The target is a thioesterase domain-containing protein, or possibly one domain of it: MNAAQVQALIRMGLPMAEDIDFRVERLDERHALARIPFHGKLVRPGGTLSGPTIMALADAAMYAVILGRLGAVEMAVTSNLNINFLSKPRPEDLLAEASILKLGRRQVVCEVGVFSQSNEEDLVAHVTGTYALPL

The starting nanobody, numbered sequentially along its chain, is: QVQLQESGGGLVQAGGSLRLSCAASGSNISRYNMDWDRQAPGKQRELVATITRFGGIMYADSVKGRFTISRDNAKNTVYLQMNSLKPEDTAVYYCNAIRLRADGGEIEYWGQGTQVTVSS

Co-folded model of the target and the binder:
């Protein structure tokens, strides 16, 4: 599946992905680059994106790379997600770069780096996670 | 522009060890996902190991437990420590730097390769 197909599938299947305007910018066999555009409605009092919103972006980015690699595994589900919040996001688009670290028969292990569009080297969050694959 | 130069290849007996180096110039490798690929005569190039710019590491099944990828940002160098070498590890080994661009494109650089030959 290409980036546009994966984006459409995720936004149709996950109402939260539609609500945050989730986008897939780049997709190949091992990586996905995802984005949420900056919207004032997503910002908490104090001018930063919420932790749950950052987690949703990271989770959707992992799902995107898995769909890009495996295709029709829409029944794949998150088994666990570990997130470390490292810095505050800037008031701009937020990007997530997801990578497959292990592709097993029944699970996929991923890593996600989350960063503000203009500040790729200063991580907002680092994420590892596992998706369970259907039989 | 990034230039990648592999070194450390050579002839080694089966069961031996080698350490490959990939020295970079022109940009900081901390910005790139770094791969080691290999190509044996008459075969397709295959991924051996990767280290992401966030520190995640992946190995091909054929080298797990024997090979170790690492990165030294201060020396702008990526390493591949190859232990318990087998004749089937004989190949030209290439270093590759990849960065995903926010506009959906990518930046990619390849080294010239270094020969590894494992005798039985």
């Amino acid at each position: 599946m290409n980036a546009a197909q994966v984006q459409a599938l995720i936004r149709m299947g996950l109402p939260m992905a539609e609500d945050i305007d989730f986008r897939v910018e780049r997709l190949d066999e091992r990586h996905a680059l995802a984005r949420i555009p900056f919207h004032g409605k997503l910002v908490r009092p104090g001018g930063t994106l919420s932790g749950p919103t950052i987690m949703a972006l990271a989770d959707a980015a992992m799902y995107a790379v898995i769909l890009g690699r495996l295709g029709a595994v829409e029944m794949a589900v998150t088994s666990n997600l570990n997130i470390n919040f490292l810095s505050k996001p800037r008031p701009e688009d937020l990007l997530a770069e997801a990578s497959i670290l292990k592709l097993g028969r029944r699970q996929v292990v991923c890593e996600v780096g989350v960063f503000s569009q203009s500040n790729e080297e200063d991580l907002v969050a680092h994420v590892t996670g596992t998706y369970a694959l259907p039989l | 522009q990034v230039q990648l130069q592999e070194s450390g290849g050579g002839l080694v007996q089966a069961g031996g060890s080698l350490r490959l180096s990939c020295a970079a110039s022109g940009s900081n490798i901390s910005r790139y996902n770094m791969d080691w690929d290999r190509q044996a005569p008459g075969k397709q190039r295959e991924l051996v190991a990767t280290i992401t710019r966030f520190g995640g590491i992946m190995y091909a099944d054929s080298v797990k437990g024997r090979f170790t990828i690492s990165r030294d940002n201060a020396k702008n160098t990526v390493y591949l420590q190859m232990n318990s070498l087998k004749p089937e590890d004989t190949a030209v080994y290439y270093c590759n730097a990849i960065r995903l661009r926010a506009d959906g494109g990518e930046i990619e650089y390849w080294g010239q390769g270094t020969q590894v030959t494992v005798s039985s």

All structures and binding outcomes described here are computed predictions, with no affinity measurements behind them.

Round 1 changes Gly105 to Glu in the nanobody's CDR3, and the effect is predicted to be neutral. The glycine only grazes target Arg26, and the glutamate forms no lasting contact with the target despite that nearby positive charge. The starting design remains the parent sequence.

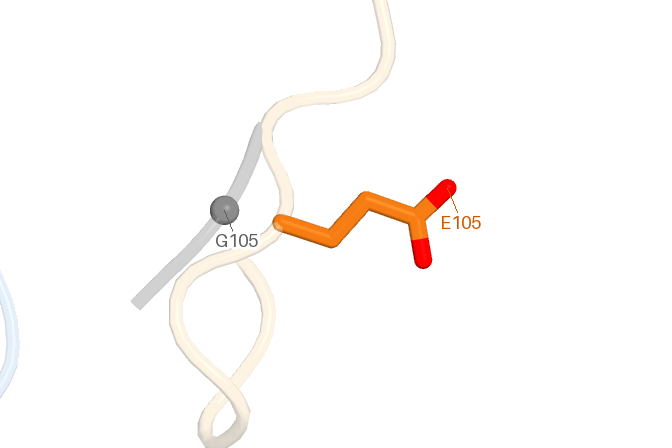
Gly105 to Glu, with no target residue near enough to draw; close-ups show the old side chain in gray, the new one in orange and target residues in blue. The close-ups each come from a single predicted structure, whose polar contacts are dashed; the discussion ignores those that don't recur across predictions.

In round 2, Gly105 to Asn leaves predicted binding about the same. The uncharged amide also finds no steady partner, which suggests that side chains here lie outside the working interface. Gly105 is kept.

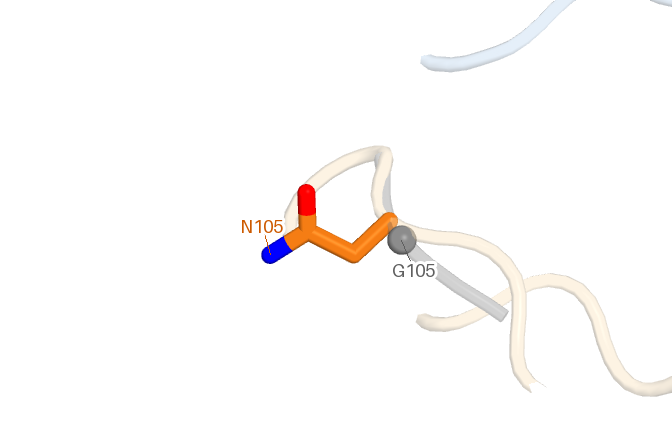
Gly105 to Asn, with no target residue within drawing range.

Round 3 combines Met58 to Ala in CDR2 with Ala102 to Pro in CDR3, and the variant is predicted to bind better. Alanine still packs against target Leu101, so that contact does not require methionine's length. Proline keeps the backbone hydrogen bond to target Arg35 and adds nonpolar contact with target Leu95, and its ring may also steady the loop. Neither change is tested alone, and both enter the parent sequence.

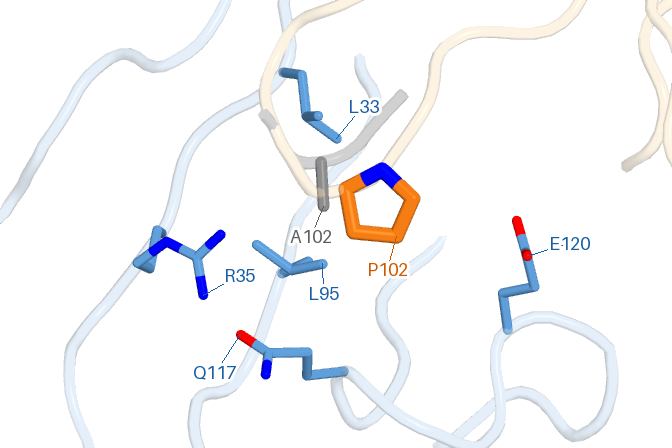
Ala102 to Pro, shown with target Leu33, Arg35, Leu95, Gln117 and Glu120.

Round 4 lengthens an acidic side chain in CDR1, Asp35 to Glu, with no appreciable predicted effect. Either acid forms a salt bridge with target Arg30, so the pairing appears to tolerate the extra reach. Binder Arg31 gains a salt bridge to target Glu120 without a clear benefit, and the parent sequence stands.

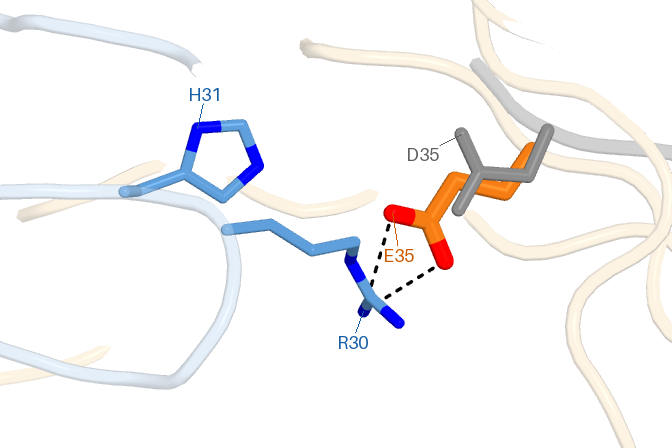
Asp35 to Glu, beside target Arg30 and His31.

For round 5, Phe54 to Glu in CDR2 and Leu100 to Ile in CDR3 are together predicted to be strongly deleterious. In the parent, Phe54 lies across target strand residues Glu97, Glu111, Gly113 and Phe115 and the loop residue Leu123, while Leu100 touches target His31 and Glu97. The variant cannot be placed on the target with confidence, so its contacts are unknown. Replacing an aromatic ring with a carboxylate beside target glutamates plausibly costs packing and adds repulsion, although this round cannot separate the changes. Neither is kept.

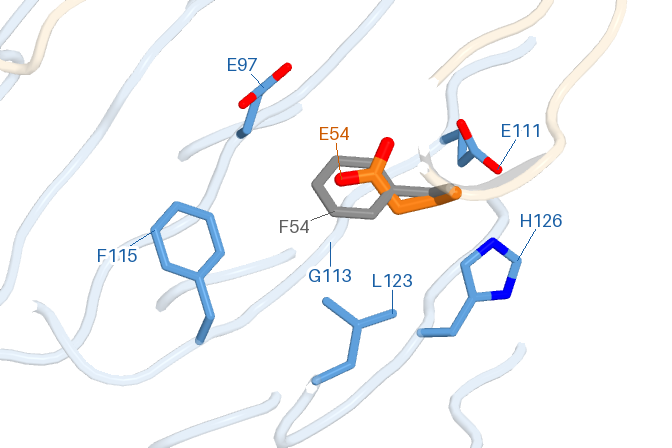
Phe54 to Glu, overlaid on the earlier design's pose, with target Glu97, Glu111, Gly113, Phe115, Leu123 and His126.

Round 6 introduces Asp35 to Val, Ala58 to Thr and Leu100 to Val, and the result is predicted to bind worse. Val35 cannot form the salt bridge to target Arg30, and framework Leu47 loses its packing on the same arginine. Thr58 still meets target Leu101, while Val100 shifts from target His31 and Glu97 to Arg26 and Leu33. A new hydrogen bond from binder Ser30 to target Glu121 and relief of a like-charge approach between binder Lys64 and target Lys102 do not compensate. Losing the hold on Arg30 may contribute, but no single cause is isolated, and the parent is retained.

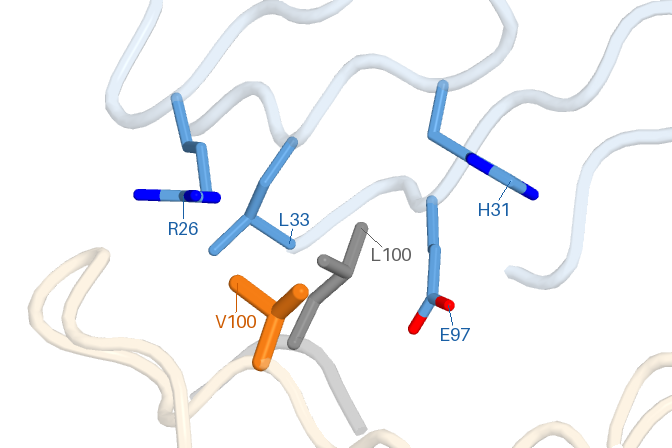
Leu100 to Val, among target Arg26, His31, Leu33 and Glu97.

In round 7, Arg31 to Ile and Asn33 to Ser in CDR1 accompany Thr52 to Asp in CDR2. Predicted binding is far worse. The original residues all engage target glutamates: Arg31 packs and forms a salt bridge with Glu121, Asn33 hydrogen-bonds to Glu97, and Thr52 hydrogen-bonds to Glu111. No reliable complex emerges for the variant. Removing a positive charge, shortening one hydrogen-bond donor and turning another into an acid probably suits this acidic surface poorly. The changes are discarded.

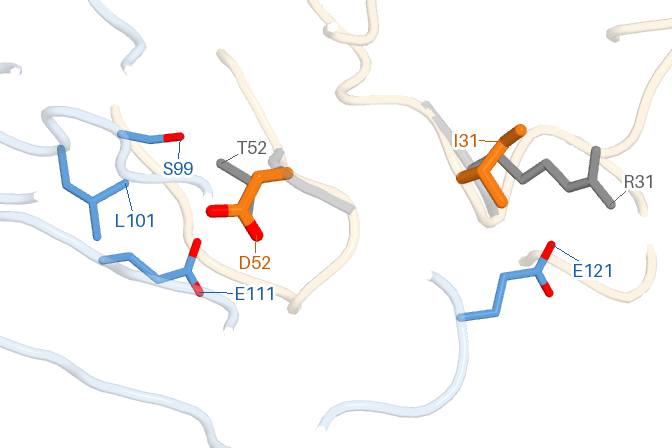
Thr52 to Asp and Arg31 to Ile, overlaid on the earlier design's pose, with target Ser99, Leu101, Glu111 and Glu121.

Round 8 tests Leu100 to Ile alone, and it is predicted to be beneficial. Where leucine in the parent touches target His31 and Glu97, isoleucine also reaches Arg26 and Leu33. Binder Thr50 gains a hydrogen bond to target Arg30, and the backbone of binder Gly104 gains one to target Arg26. Isoleucine's shape may seat CDR3 more closely at the same side-chain volume. The result also points to Phe54 to Glu as the likely source of the loss in round 5. Ile100 is carried forward.

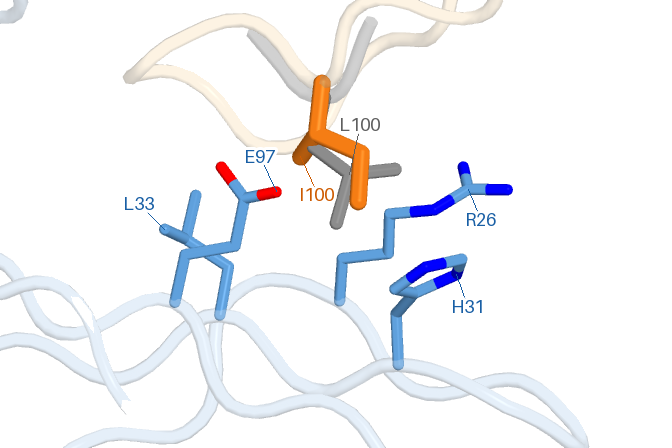
Leu100 to Ile, with target Arg26, His31, Leu33 and Glu97.

Round 9 changes Arg31 to Gln, Thr50 to Val in CDR2 and Phe54 to His, a set predicted to be strongly deleterious. Gln31 offers target Glu121 a hydrogen bond in place of the salt bridge and packing. Val50 lacks the hydroxyl that bonded to target Arg30. His54 hydrogen-bonds to target Glu97 and packs on Gly113 and Phe115, but gives up phenylalanine's contact with Glu111 and Leu123. Binder Arg53 trades its backbone hydrogen bond with target Glu120 for a salt bridge, while Ile100 loses target Glu97 and Gly104 loses target Arg26. The new polar contacts appear insufficient to offset these scattered losses, and the parent is unchanged.

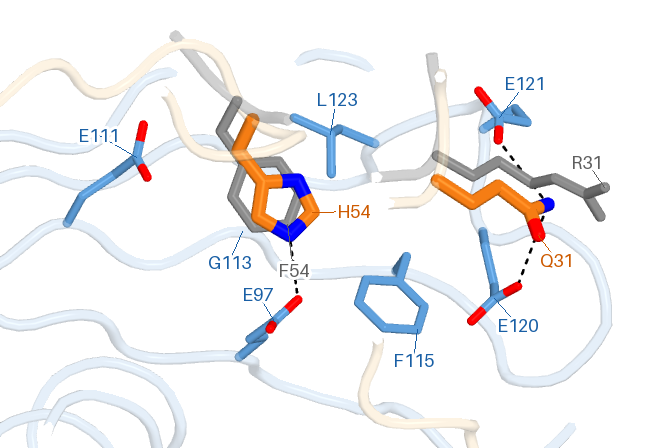
Phe54 to His and Arg31 to Gln, with target Glu97, Glu111, Gly113, Phe115, Glu120, Glu121 and Leu123.

With Arg99 to Pro and Asp103 to Gly, both in CDR3, the round 10 variant is predicted to bind far worse. Pro99 makes a backbone hydrogen bond to target Arg26 but forfeits the salt bridge to target Glu120. Gly103 loses only glancing contact with target Glu25 and Arg35. Binder Asn33 now packs on target His31, but Arg31 loses its packing on target Glu121, and the hydrogen bonds from Thr50 to target Arg30 and from Pro102 to target Arg35 disappear. Both changes alter backbone flexibility, so a reshaped loop may compound the lost charge. Neither is adopted.

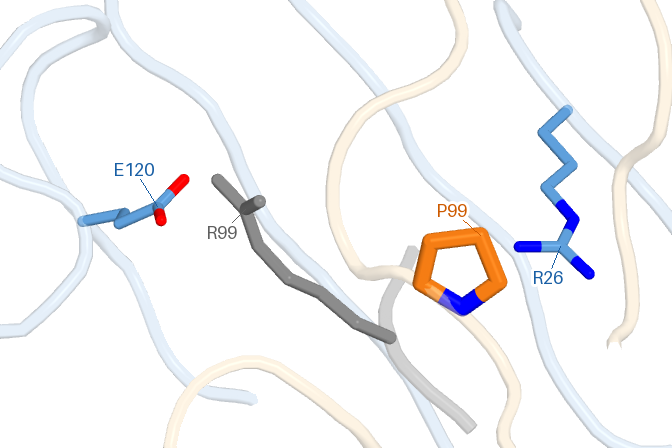
Arg99 to Pro, with target Arg26 and Glu120.

Round 11 installs larger side chains through Ser30 to Trp in CDR1, Ile100 to Phe and Gly105 to Leu. The net effect is predicted to be neutral. Trp30 only brushes target Glu121, to which serine hydrogen-bonds, and Leu105 makes no stable contact. Phe100 retains target Arg26, His31 and Glu97 but loses Leu33. Binder Pro102 gains packing on target Gln117, while Gly104 loses its bond to target Arg26. The added bulk seems to be accommodated without advantage, so the parent stays.

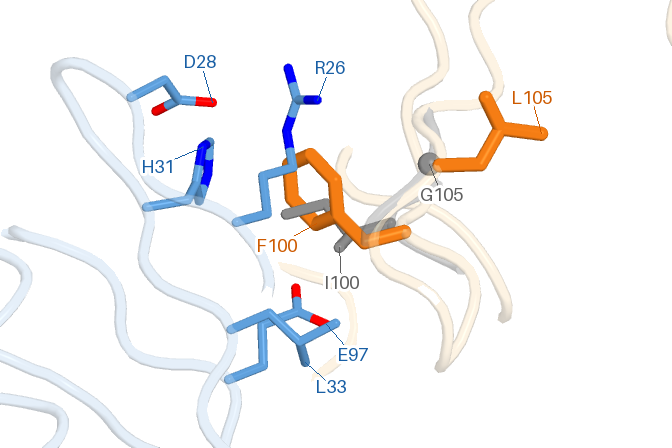
Ile100 to Phe and Gly105 to Leu, with target Arg26, Asp28, His31, Leu33 and Glu97.

Round 12 combines Arg31 to Asn, Gly55 to Tyr in CDR2 and Arg99 to Val, and is predicted to be strongly deleterious. The changes remove the arginines that pair with target Glu121 and Glu120, and put a large ring where glycine just skirts target Glu111. The binding geometry is too uncertain to assign new contacts. Lost charge pairing and crowding are both plausible causes, and the variant is set aside.

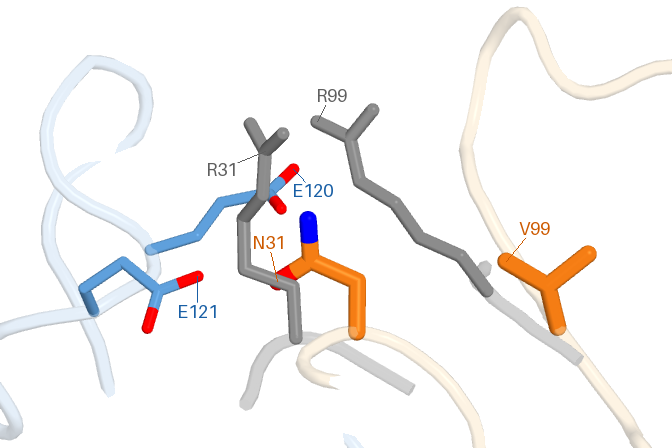
Arg31 to Asn and Arg99 to Val, overlaid on the earlier design's pose, with target Glu120 and Glu121.

In round 13, Ile57 to Leu in CDR2 joins Ile98 to Phe and Glu106 to Arg in CDR3, giving a design predicted to bind better. Position 57 remains in marginal contact with target Leu101. Phe98 packs on target His31, whereas isoleucine only grazes target Arg30. The charge reversal at 106 swaps partners: glutamate pairs with target Arg26 but lies near Asp28, while arginine pairs with Asp28 and still packs on Arg26 despite their like charges. Binder Thr50 loses its hydrogen bond to target Arg30. The aromatic packing or the new salt bridge could explain the gain, and all three changes pass into the parent sequence.

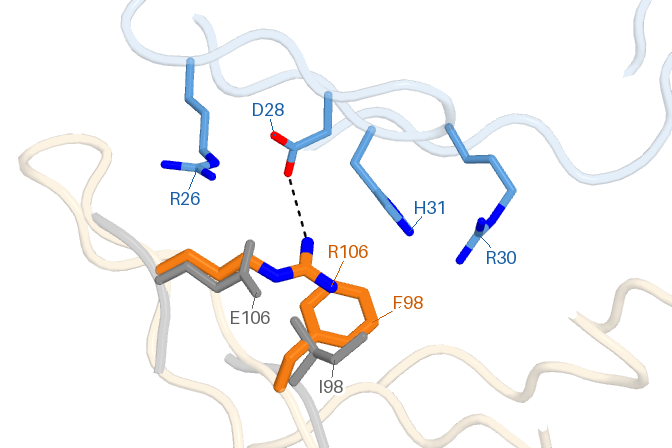
Glu106 to Arg and Ile98 to Phe, with target Arg26, Asp28, Arg30 and His31.

Round 14 pairs Leu57 to Phe with Gly104 to Asp and is predicted to be deleterious. Phe57 engages target Leu101 no more than leucine does. Asp104 loses glycine's backbone hydrogen bond to target Arg26 and forms no salt bridge in its place. CDR3 appears to shift: binder Arg101 and Pro102 make backbone bonds to target Arg26, and Arg101 pairs with target Glu120, but Pro102 leaves target Arg35, Leu95 and Glu120. Glycine may permit a loop shape that aspartate disfavors. Both changes are dropped.

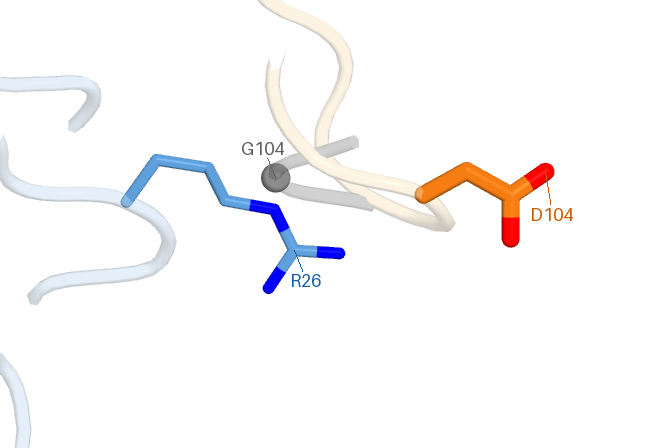
Gly104 to Asp beside target Arg26, with the old binder overlaid on the new pose.

Round 15 changes Asp103 to Ser, and predicted binding is essentially unaltered. Both residues sit at the fringe of target Glu25 and Arg35, so the charge here seems to matter little. This suggests that Arg99 to Pro drives the loss in round 10, although glycine at 103 is never tested alone. Asp103 is retained.

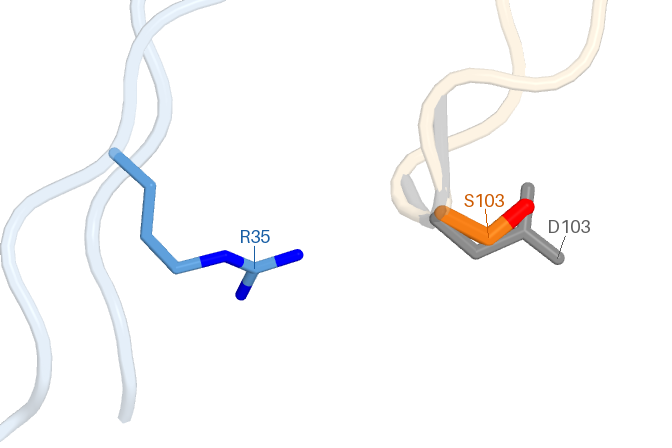
Asp103 to Ser, near target Arg35.

The best design is the round 13 variant, which has a confidently modelled interface and is predicted to bind far better than the start. It carries Ile57 to Leu, Met58 to Ala, Ile98 to Phe, Leu100 to Ile, Ala102 to Pro and Glu106 to Arg: QVQLQESGGGLVQAGGSLRLSCAASGSNISRYNMDWDRQAPGKQRELVATITRFGGLAYADSVKGRFTISRDNAKNTVYLQMNSLKPEDTAVYYCNAFRIRPDGGRIEYWGQGTQVTVSS

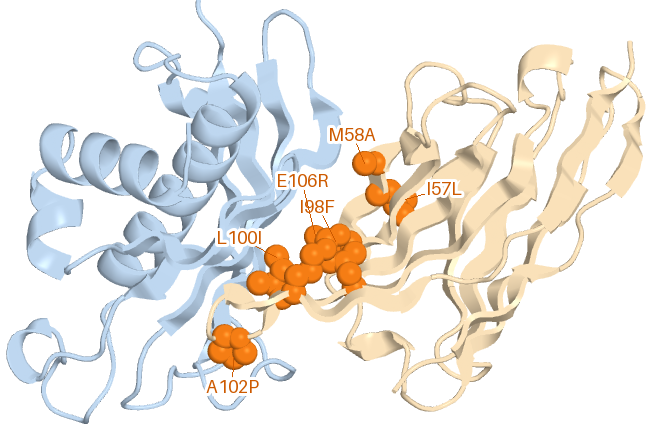
The final complex, with the target in pale blue, the binder in pale orange and side chains that differ from the start as orange spheres.

The predictions favor a binder that meets the target's acidic surface with positive charges and hydrogen-bond donors. Binder Arg31, Arg53, Arg99 and Arg106 pair with target Glu121, Glu97, Glu120 and Asp28, respectively, while Asn33, Thr52 and the Gly56 backbone bond to target Glu97 or Glu111. The preferred packing comes from phenylalanine at binder position 54 over target Gly113 and its neighbors, phenylalanine at 98 against target His31, and isoleucine at 100 against target Arg26 and Leu33. Alanine suffices at 58, and Pro102 and Gly104 support CDR3 backbone bonds to target Arg35 and Arg26. Positions 103 and 105 appear tolerant.

The predictions disfavor designs that remove Arg31 or Arg99, put polar residues at 54, introduce an acid at 52 or 104, or replace the acid at 35 with valine. These warnings all come from combined changes, and among the predicted gains only isoleucine at 100 is established on its own.